Interviewer: The target is the flagellar protein FliT from Halomonadaceae: MAMTTARAVLEGYAQLRQQVAIMLELARAGEWDALIERQAGYLQLADRLRQLDREVELDIDGAQRKAELLEAILADDLAIREQLVARRDELGQLMDSSRRQRDLHRSYGKQASSVVSGSDDFGQGIS

The starting antibody Fv is: VH: QITLKESGPTLVKPTQTLTLTCTVSGFSLTSDDVHWIRQPPGKALEWLGVIWSDGNTRYNAAFMSRLTITKDNSKNQVVLTMNNMDPVDTATYYCAREDKYKFGFDYWGQGTLVTVSS VL: DIQMTQSPSSLSASVGDRVTITCKASQDDNIIFAWYQQKPGKAPKLLIYDLDSRYTGVPDRFSGSGYGTDFTFTISSLQPEDIATYFCQQSLNDVSTFGQGTKLEIK

In silico complex, binder last:
């Protein structure tokens, strides 16, 4: 037992702030597997904090610090979403190019030599 | 104005007990936490421990067998006691405040050099 | 037991240069991170708290960020008054640990 309940709430928000900032840098670097792994810990921390926060009444200074941290968390969350949208669009372009290449290969393969692998499992949208 | 000031002996013999007092002003010991940090000459900062606003403590595992931190809220004093001093414990000793909502040591004392030698 | 490795141990740069100092944590957990400046004979001064929040009065050329277990402190345009030793600090489970320090010099 190391700190008051109010301090524990603010520590939780500071930890969330740090985690989302790290996740944003991972997203910008294209480290998608690492981002997904960290997201699980982030969600668990957020769940624990939500429960703790319900039990606590912050003074004016604490509420102000919480608002500052939440604002920063939301800004980084939006920036992460922008990176995810960009990745979704990139993957869509790659799948469209792959489909066009296979269609072209299938059309001309009948005339020369056909080695067409019809592995089309990209049916549903991502995200 | 927030200030912290370390006071106590500057020379201690090996095996003796060091007692340092951190006197604080401009904030309440019931509101903010006080940490002790030391720095051997020319070396890195080394965290020793903390006493929280509620009076609970936590110590660096390397020192916990010989380290005690106490406080008197009404006197604005935090006391570091370190048993069995050795020449390797020669360092500048700092006390520092951590605000209850912002995690970092925002105010430090000027430090006091404690020399441990025969 | 969280260990940190701060690098480089010393750094020489010119006024106007971008300077980067890194601390690597041994564990990838819920670490709260800060950066300090220390000039000779003085106590450390808090520059960055909570990973990337600048302390009051700290110029905006100072910044902090994190990437995996790598935590970075940056001076975007080095000034003569920035000659100092810089320390990272992490806090996890109520225990604090400082990095070994980086001595920054102007050439």

Designer: The structures and binding effects here, however plausible, are predictions rather than measurements.

Interviewer: The first round changes light isoleucine 32 to glutamine, numbering each chain sequentially. Is this variant predicted to be a poorer binder than the start, our reference?

Designer: Yes, a far poorer one. In CDR-L1, Ile32 rests against the target's Glu11 and Gln15 and makes a backbone hydrogen bond to its Gln18. With glutamine, no reliable bound arrangement emerges. A polar amide may be a poor cover for the carbon-rich parts of those helical residues.

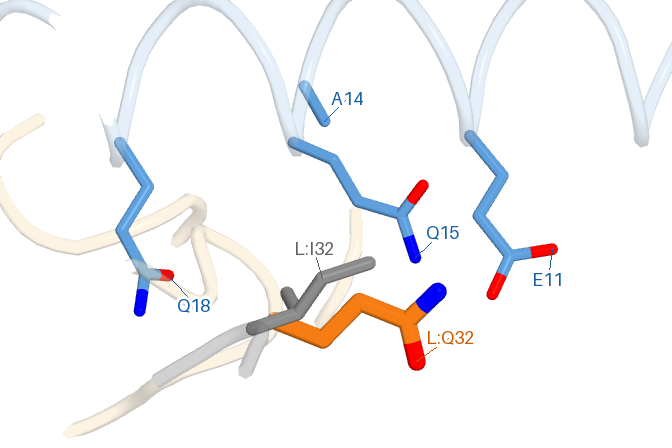
Light isoleucine 32 (gray) to glutamine (orange), overlaid on the reference pose, with target Glu11, Ala14, Gln15 and Gln18 in blue. Only one of the repeated predictions is pictured each time, with dashes for its possible hydrogen bonds; the discussion ignores those that don't recur across predictions.

Interviewer: Before I put heavy tyrosine 101 to threonine on the order sheet, is it expected to hurt binding?

Designer: No, it looks essentially neutral. This CDR-H3 tyrosine touches the target's Leu10, Asp59, Asp61, Gly62 and Arg65, and hydrogen-bonds to Asp59. Threonine keeps only Arg65, adding a backbone hydrogen bond there, while heavy Lys102 and light Tyr49 lose touch with that arginine. The contacts don't explain why so much loss costs so little. Tyrosine stays.

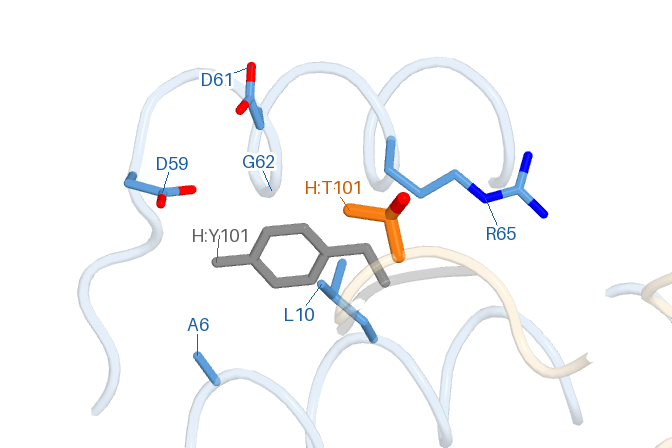
Heavy tyrosine 101 to threonine, with target Leu10, Asp59, Asp61, Gly62 and Arg65.

Interviewer: State whether light isoleucine 32 to phenylalanine is favourable or unfavourable for predicted binding.

Designer: Strongly unfavourable. The antibody can no longer be placed with confidence. Phenylalanine is hydrophobic too, so I infer that the spot beside target Glu11 and Gln15 also selects for shape, and a broad ring fits badly.

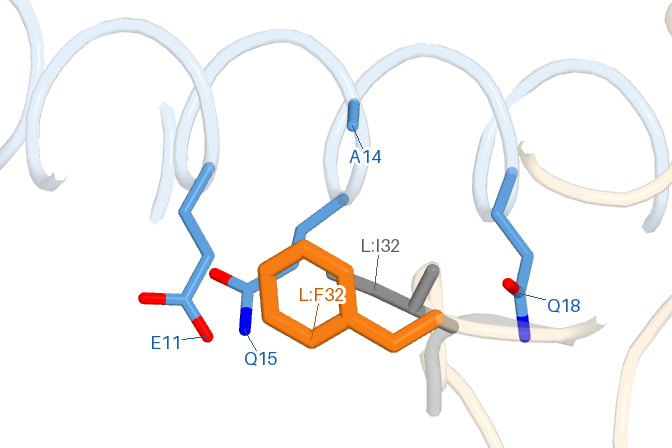
Light isoleucine 32 to phenylalanine, overlaid on the reference pose, with target Glu11, Ala14, Gln15 and Gln18.

Interviewer: Which better describes light aspartate 94 to tryptophan: a stronger predicted binder than the reference, or a weaker one?

Designer: A weaker one. Asp94, in CDR-L3, sits near the like-charged target Glu11, so removing its charge might seem helpful. But tryptophan leaves the binding mode uncertain. Its bulk may outweigh any relief from repulsion.

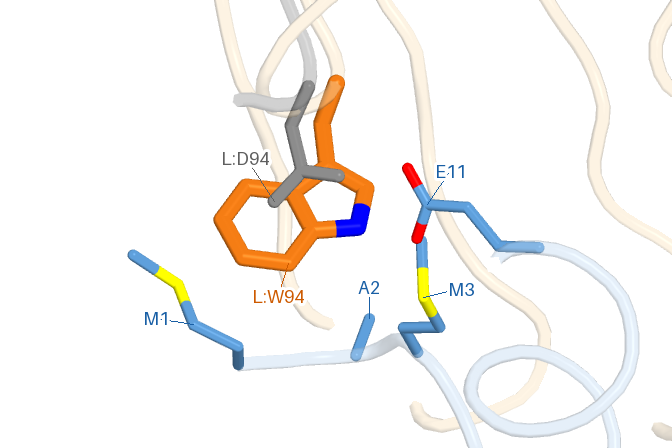
Light aspartate 94 to tryptophan, with target Met1, Ala2, Met3 and Glu11.

Interviewer: Can the heavy asparagine 56 to aspartate variant out-bind the reference?

Designer: No, it is predicted to tie. Asn56, in CDR-H2, has no lasting target contact, and aspartate only grazes the target's Met1, so the new charge seems to have little to act on. Heavy Lys102 slips off target Arg65. The reference stands.

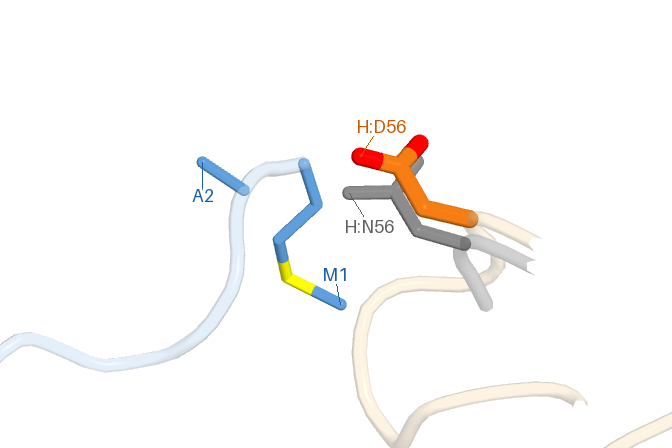
Heavy asparagine 56 to aspartate, with target Met1 and Ala2.

Interviewer: Does heavy phenylalanine 103 to glutamine make a poorer binder?

Designer: Yes, a much poorer one in the prediction. This CDR-H3 ring lies along a target helix, across Arg7, Leu10, Glu11 and Ala14. Glutamine yields no trustworthy pose, probably because it cannot replace that broad nonpolar surface.

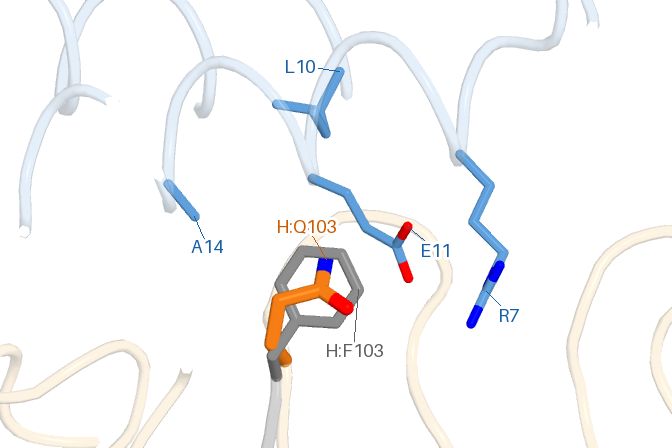
Heavy phenylalanine 103 to glutamine, with target Arg7, Leu10, Glu11 and Ala14.

Interviewer: Before I order light phenylalanine 33 to isoleucine, tell me: does it hurt binding?

Designer: No, it is actually predicted to help, and this variant becomes the reference. Both residues make the same backbone hydrogen bond from CDR-L1 to target Gln18. Elsewhere, heavy Lys102 leaves target Arg65, and light Phe71 leaves target Ile22. These contacts don't account for the gain, though a smaller side chain might let the loop settle better.

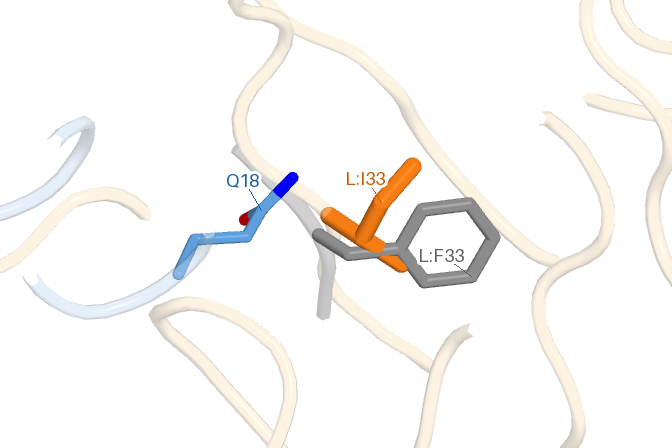
Light phenylalanine 33 to isoleucine, with target Gln18.

Interviewer: Is light isoleucine 32 to proline favourable or unfavourable?

Designer: Very unfavourable for computed binding. Where isoleucine leans on target Glu11 and Gln15, proline gives no dependable complex. It restricts the backbone and lacks an amide hydrogen, which could distort the loop. With glutamine and phenylalanine also faring badly, isoleucine's particular shape appears to matter.

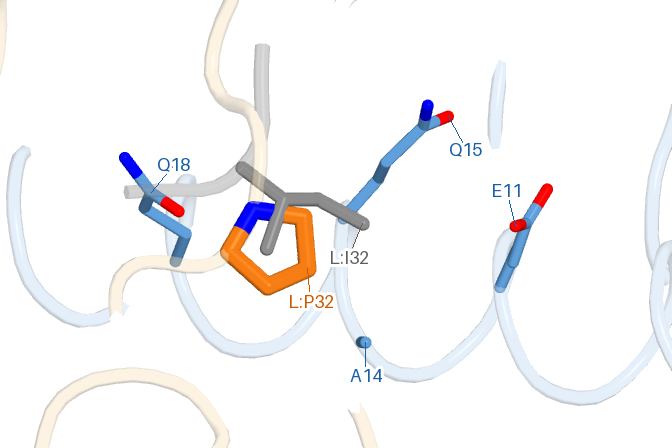
Light isoleucine 32 to proline, with target Glu11, Ala14, Gln15 and Gln18.

Interviewer: This round changes light aspartate 52 to valine. A stronger binder than the reference, or a weaker one?

Designer: A far stronger one, as modelled, and the new reference. This CDR-L2 position trades a salt bridge with target Arg17 for nonpolar contact with target Ala21. Light Ile32 now touches target Gln18, and light Leu51 gains a backbone hydrogen bond to it. Heavy Lys102 returns to target Arg65, while light Tyr67 loses target Glu25. Burying aspartate means stripping away its water, a cost the salt bridge may not repay, whereas valine suits a small hydrophobic neighbour.

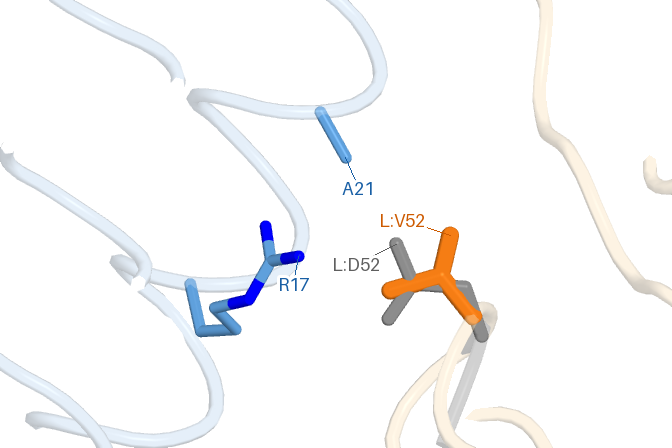
Light aspartate 52 to valine, with target Arg17 and Ala21.

Interviewer: Can the heavy tyrosine 101 to isoleucine variant out-bind that reference?

Designer: No, it is predicted to fall far short. Isoleucine touches target Asp61 and Arg65, with a backbone hydrogen bond to the latter, but gives up Ala6, Leu10, Asp59 and Gly62. Backbone hydrogen bonds also vanish from heavy Asp99 and Lys100 to target Arg7, and from light Asn93 to target Glu11. Lost reach may matter, though the similarly short threonine is tolerated in the starting design.

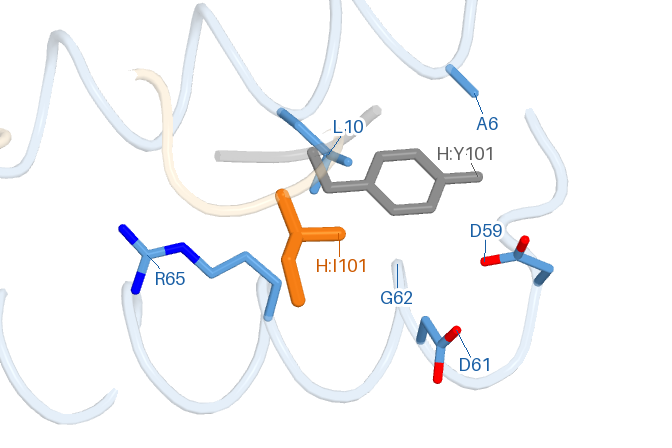
Heavy tyrosine 101 to isoleucine, with target Ala6, Leu10, Asp59, Asp61, Gly62 and Arg65.

Interviewer: Is the light leucine 92 to aspartate variant a poorer binder?

Designer: Yes, it is expected to be far poorer. Leu92, in CDR-L3, only brushes target Glu11 and Gln15, yet aspartate leaves the pose unresolved. A negative charge beside Glu11 could be repelled, or the leucine may support the antibody's own loops.

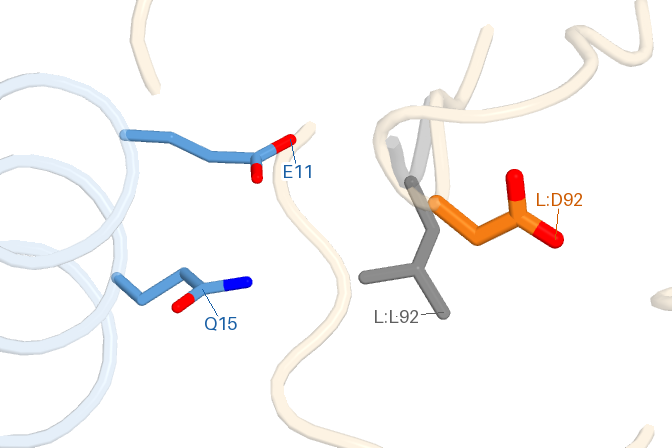
Light leucine 92 to aspartate, overlaid on the reference pose, with target Glu11 and Gln15.

Interviewer: Before heavy tyrosine 101 to lysine goes on the order sheet, does it hurt?

Designer: Yes, predicted binding suffers badly. Lysine forms no salt bridge with the nearby target Asp59 or Asp61, and only contacts Arg65, including through a backbone hydrogen bond. Heavy Asp99 and Lys100 lose their backbone bonds to target Arg7, and heavy Lys102 loses Arg65, although light Ile32 gains target Ala14. Threonine makes the same direct contacts without a penalty, so the need for tyrosine may depend on both the substitute and the surrounding design.

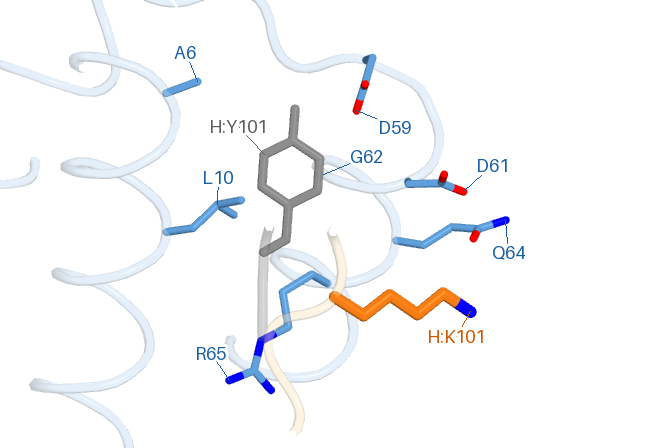
Heavy tyrosine 101 to lysine, with target Leu10, Asp59, Asp61, Gln64 and Arg65.

Interviewer: State whether light tyrosine 49 to phenylalanine is favourable or unfavourable.

Designer: Neither; the prediction looks neutral. Either ring at this framework position just skims target Arg65, suggesting that the hydroxyl adds little. The reference keeps tyrosine.

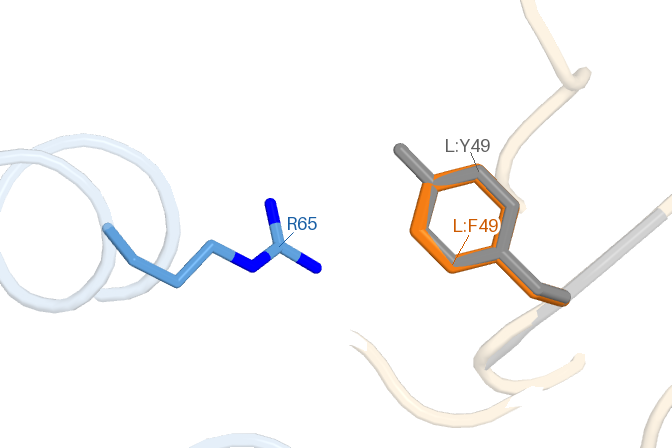
Light tyrosine 49 to phenylalanine, with target Arg65.

Interviewer: Which does heavy glycine 104 to tyrosine give, a stronger binder or a weaker one?

Designer: A stronger one by prediction, so the change is carried forward. Glycine has no steady contact, and tyrosine only just reaches target Arg65. Around it, heavy Trp52 and Tyr101 gain contact with target Arg7, and Tyr101 adds a backbone hydrogen bond to Arg65. Heavy Phe103 loses target Ala14, and heavy Asp99 and Lys100 lose their backbone bonds to Arg7, so those bonds seem dispensable. The benefit may come indirectly, from reshaping or stiffening CDR-H3.

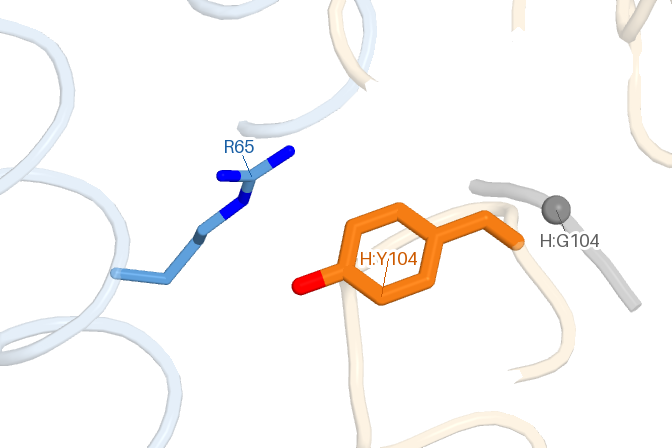
Heavy glycine 104 to tyrosine, with target Arg65.

Interviewer: Can the heavy asparagine 56 to serine variant out-bind this reference?

Designer: No, the computed result is a tie, and asparagine stays. Neither residue holds a target contact, though heavy Tyr101 picks up target Met3. As with aspartate, the position seems too peripheral to matter much.

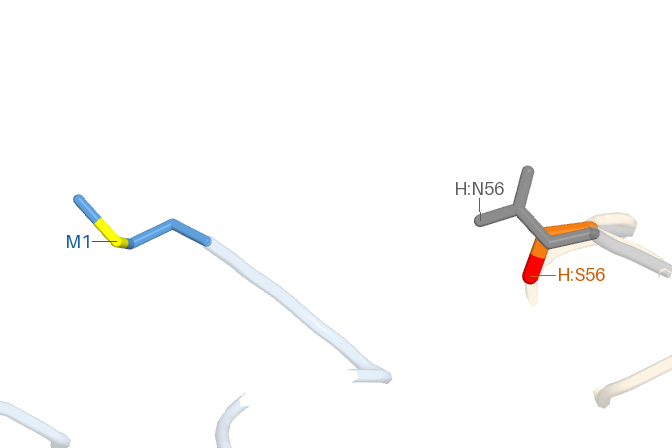
Heavy asparagine 56 to serine, with target Met1.

Interviewer: Which design ranks best overall?

Designer: The one combining light Ile33, light Val52 and heavy Tyr104, predicted to bind far better than the start: VH: QITLKESGPTLVKPTQTLTLTCTVSGFSLTSDDVHWIRQPPGKALEWLGVIWSDGNTRYNAAFMSRLTITKDNSKNQVVLTMNNMDPVDTATYYCAREDKYKFYFDYWGQGTLVTVSS VL: DIQMTQSPSSLSASVGDRVTITCKASQDDNIIIAWYQQKPGKAPKLLIYDLVSRYTGVPDRFSGSGYGTDFTFTISSLQPEDIATYFCQQSLNDVSTFGQGTKLEIK

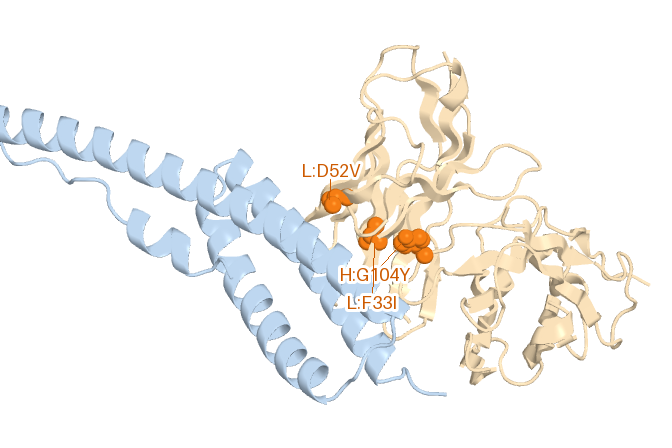
The whole final complex, with FliT pale blue, the antibody pale orange and side chains that differ from the start as orange spheres.

Interviewer: What does this target want from a binder?

Designer: The predictions favour well-fitted nonpolar side chains along its helix: heavy Phe103 over target Arg7, Leu10 and Glu11, light Ile32 against Glu11, Ala14, Gln15 and Gln18, and light Val52 at Ala21. They also favour light Ile33 and heavy Tyr104, probably for loop shape. Tyrosine is the safest choice at heavy 101, spanning the target from Ala6 and Leu10 to Asp59 and Arg65.

Polar contacts surround these. Target Arg7 forms salt bridges with heavy Asp33, heavy Glu98 and light Asp94, target Arg65 with light Asp50, and target Asp59 with heavy Lys100, while target Gln18 takes backbone hydrogen bonds from the light loops. Most of these pairings go untested here.

Heavy 56 and light 49 tolerate conservative changes with no predicted gain. The predictions argue against glutamine, phenylalanine or proline at light 32, aspartate at light 52 or 92, tryptophan at light 94, isoleucine or lysine at heavy 101, and glutamine in place of the ring at heavy 103.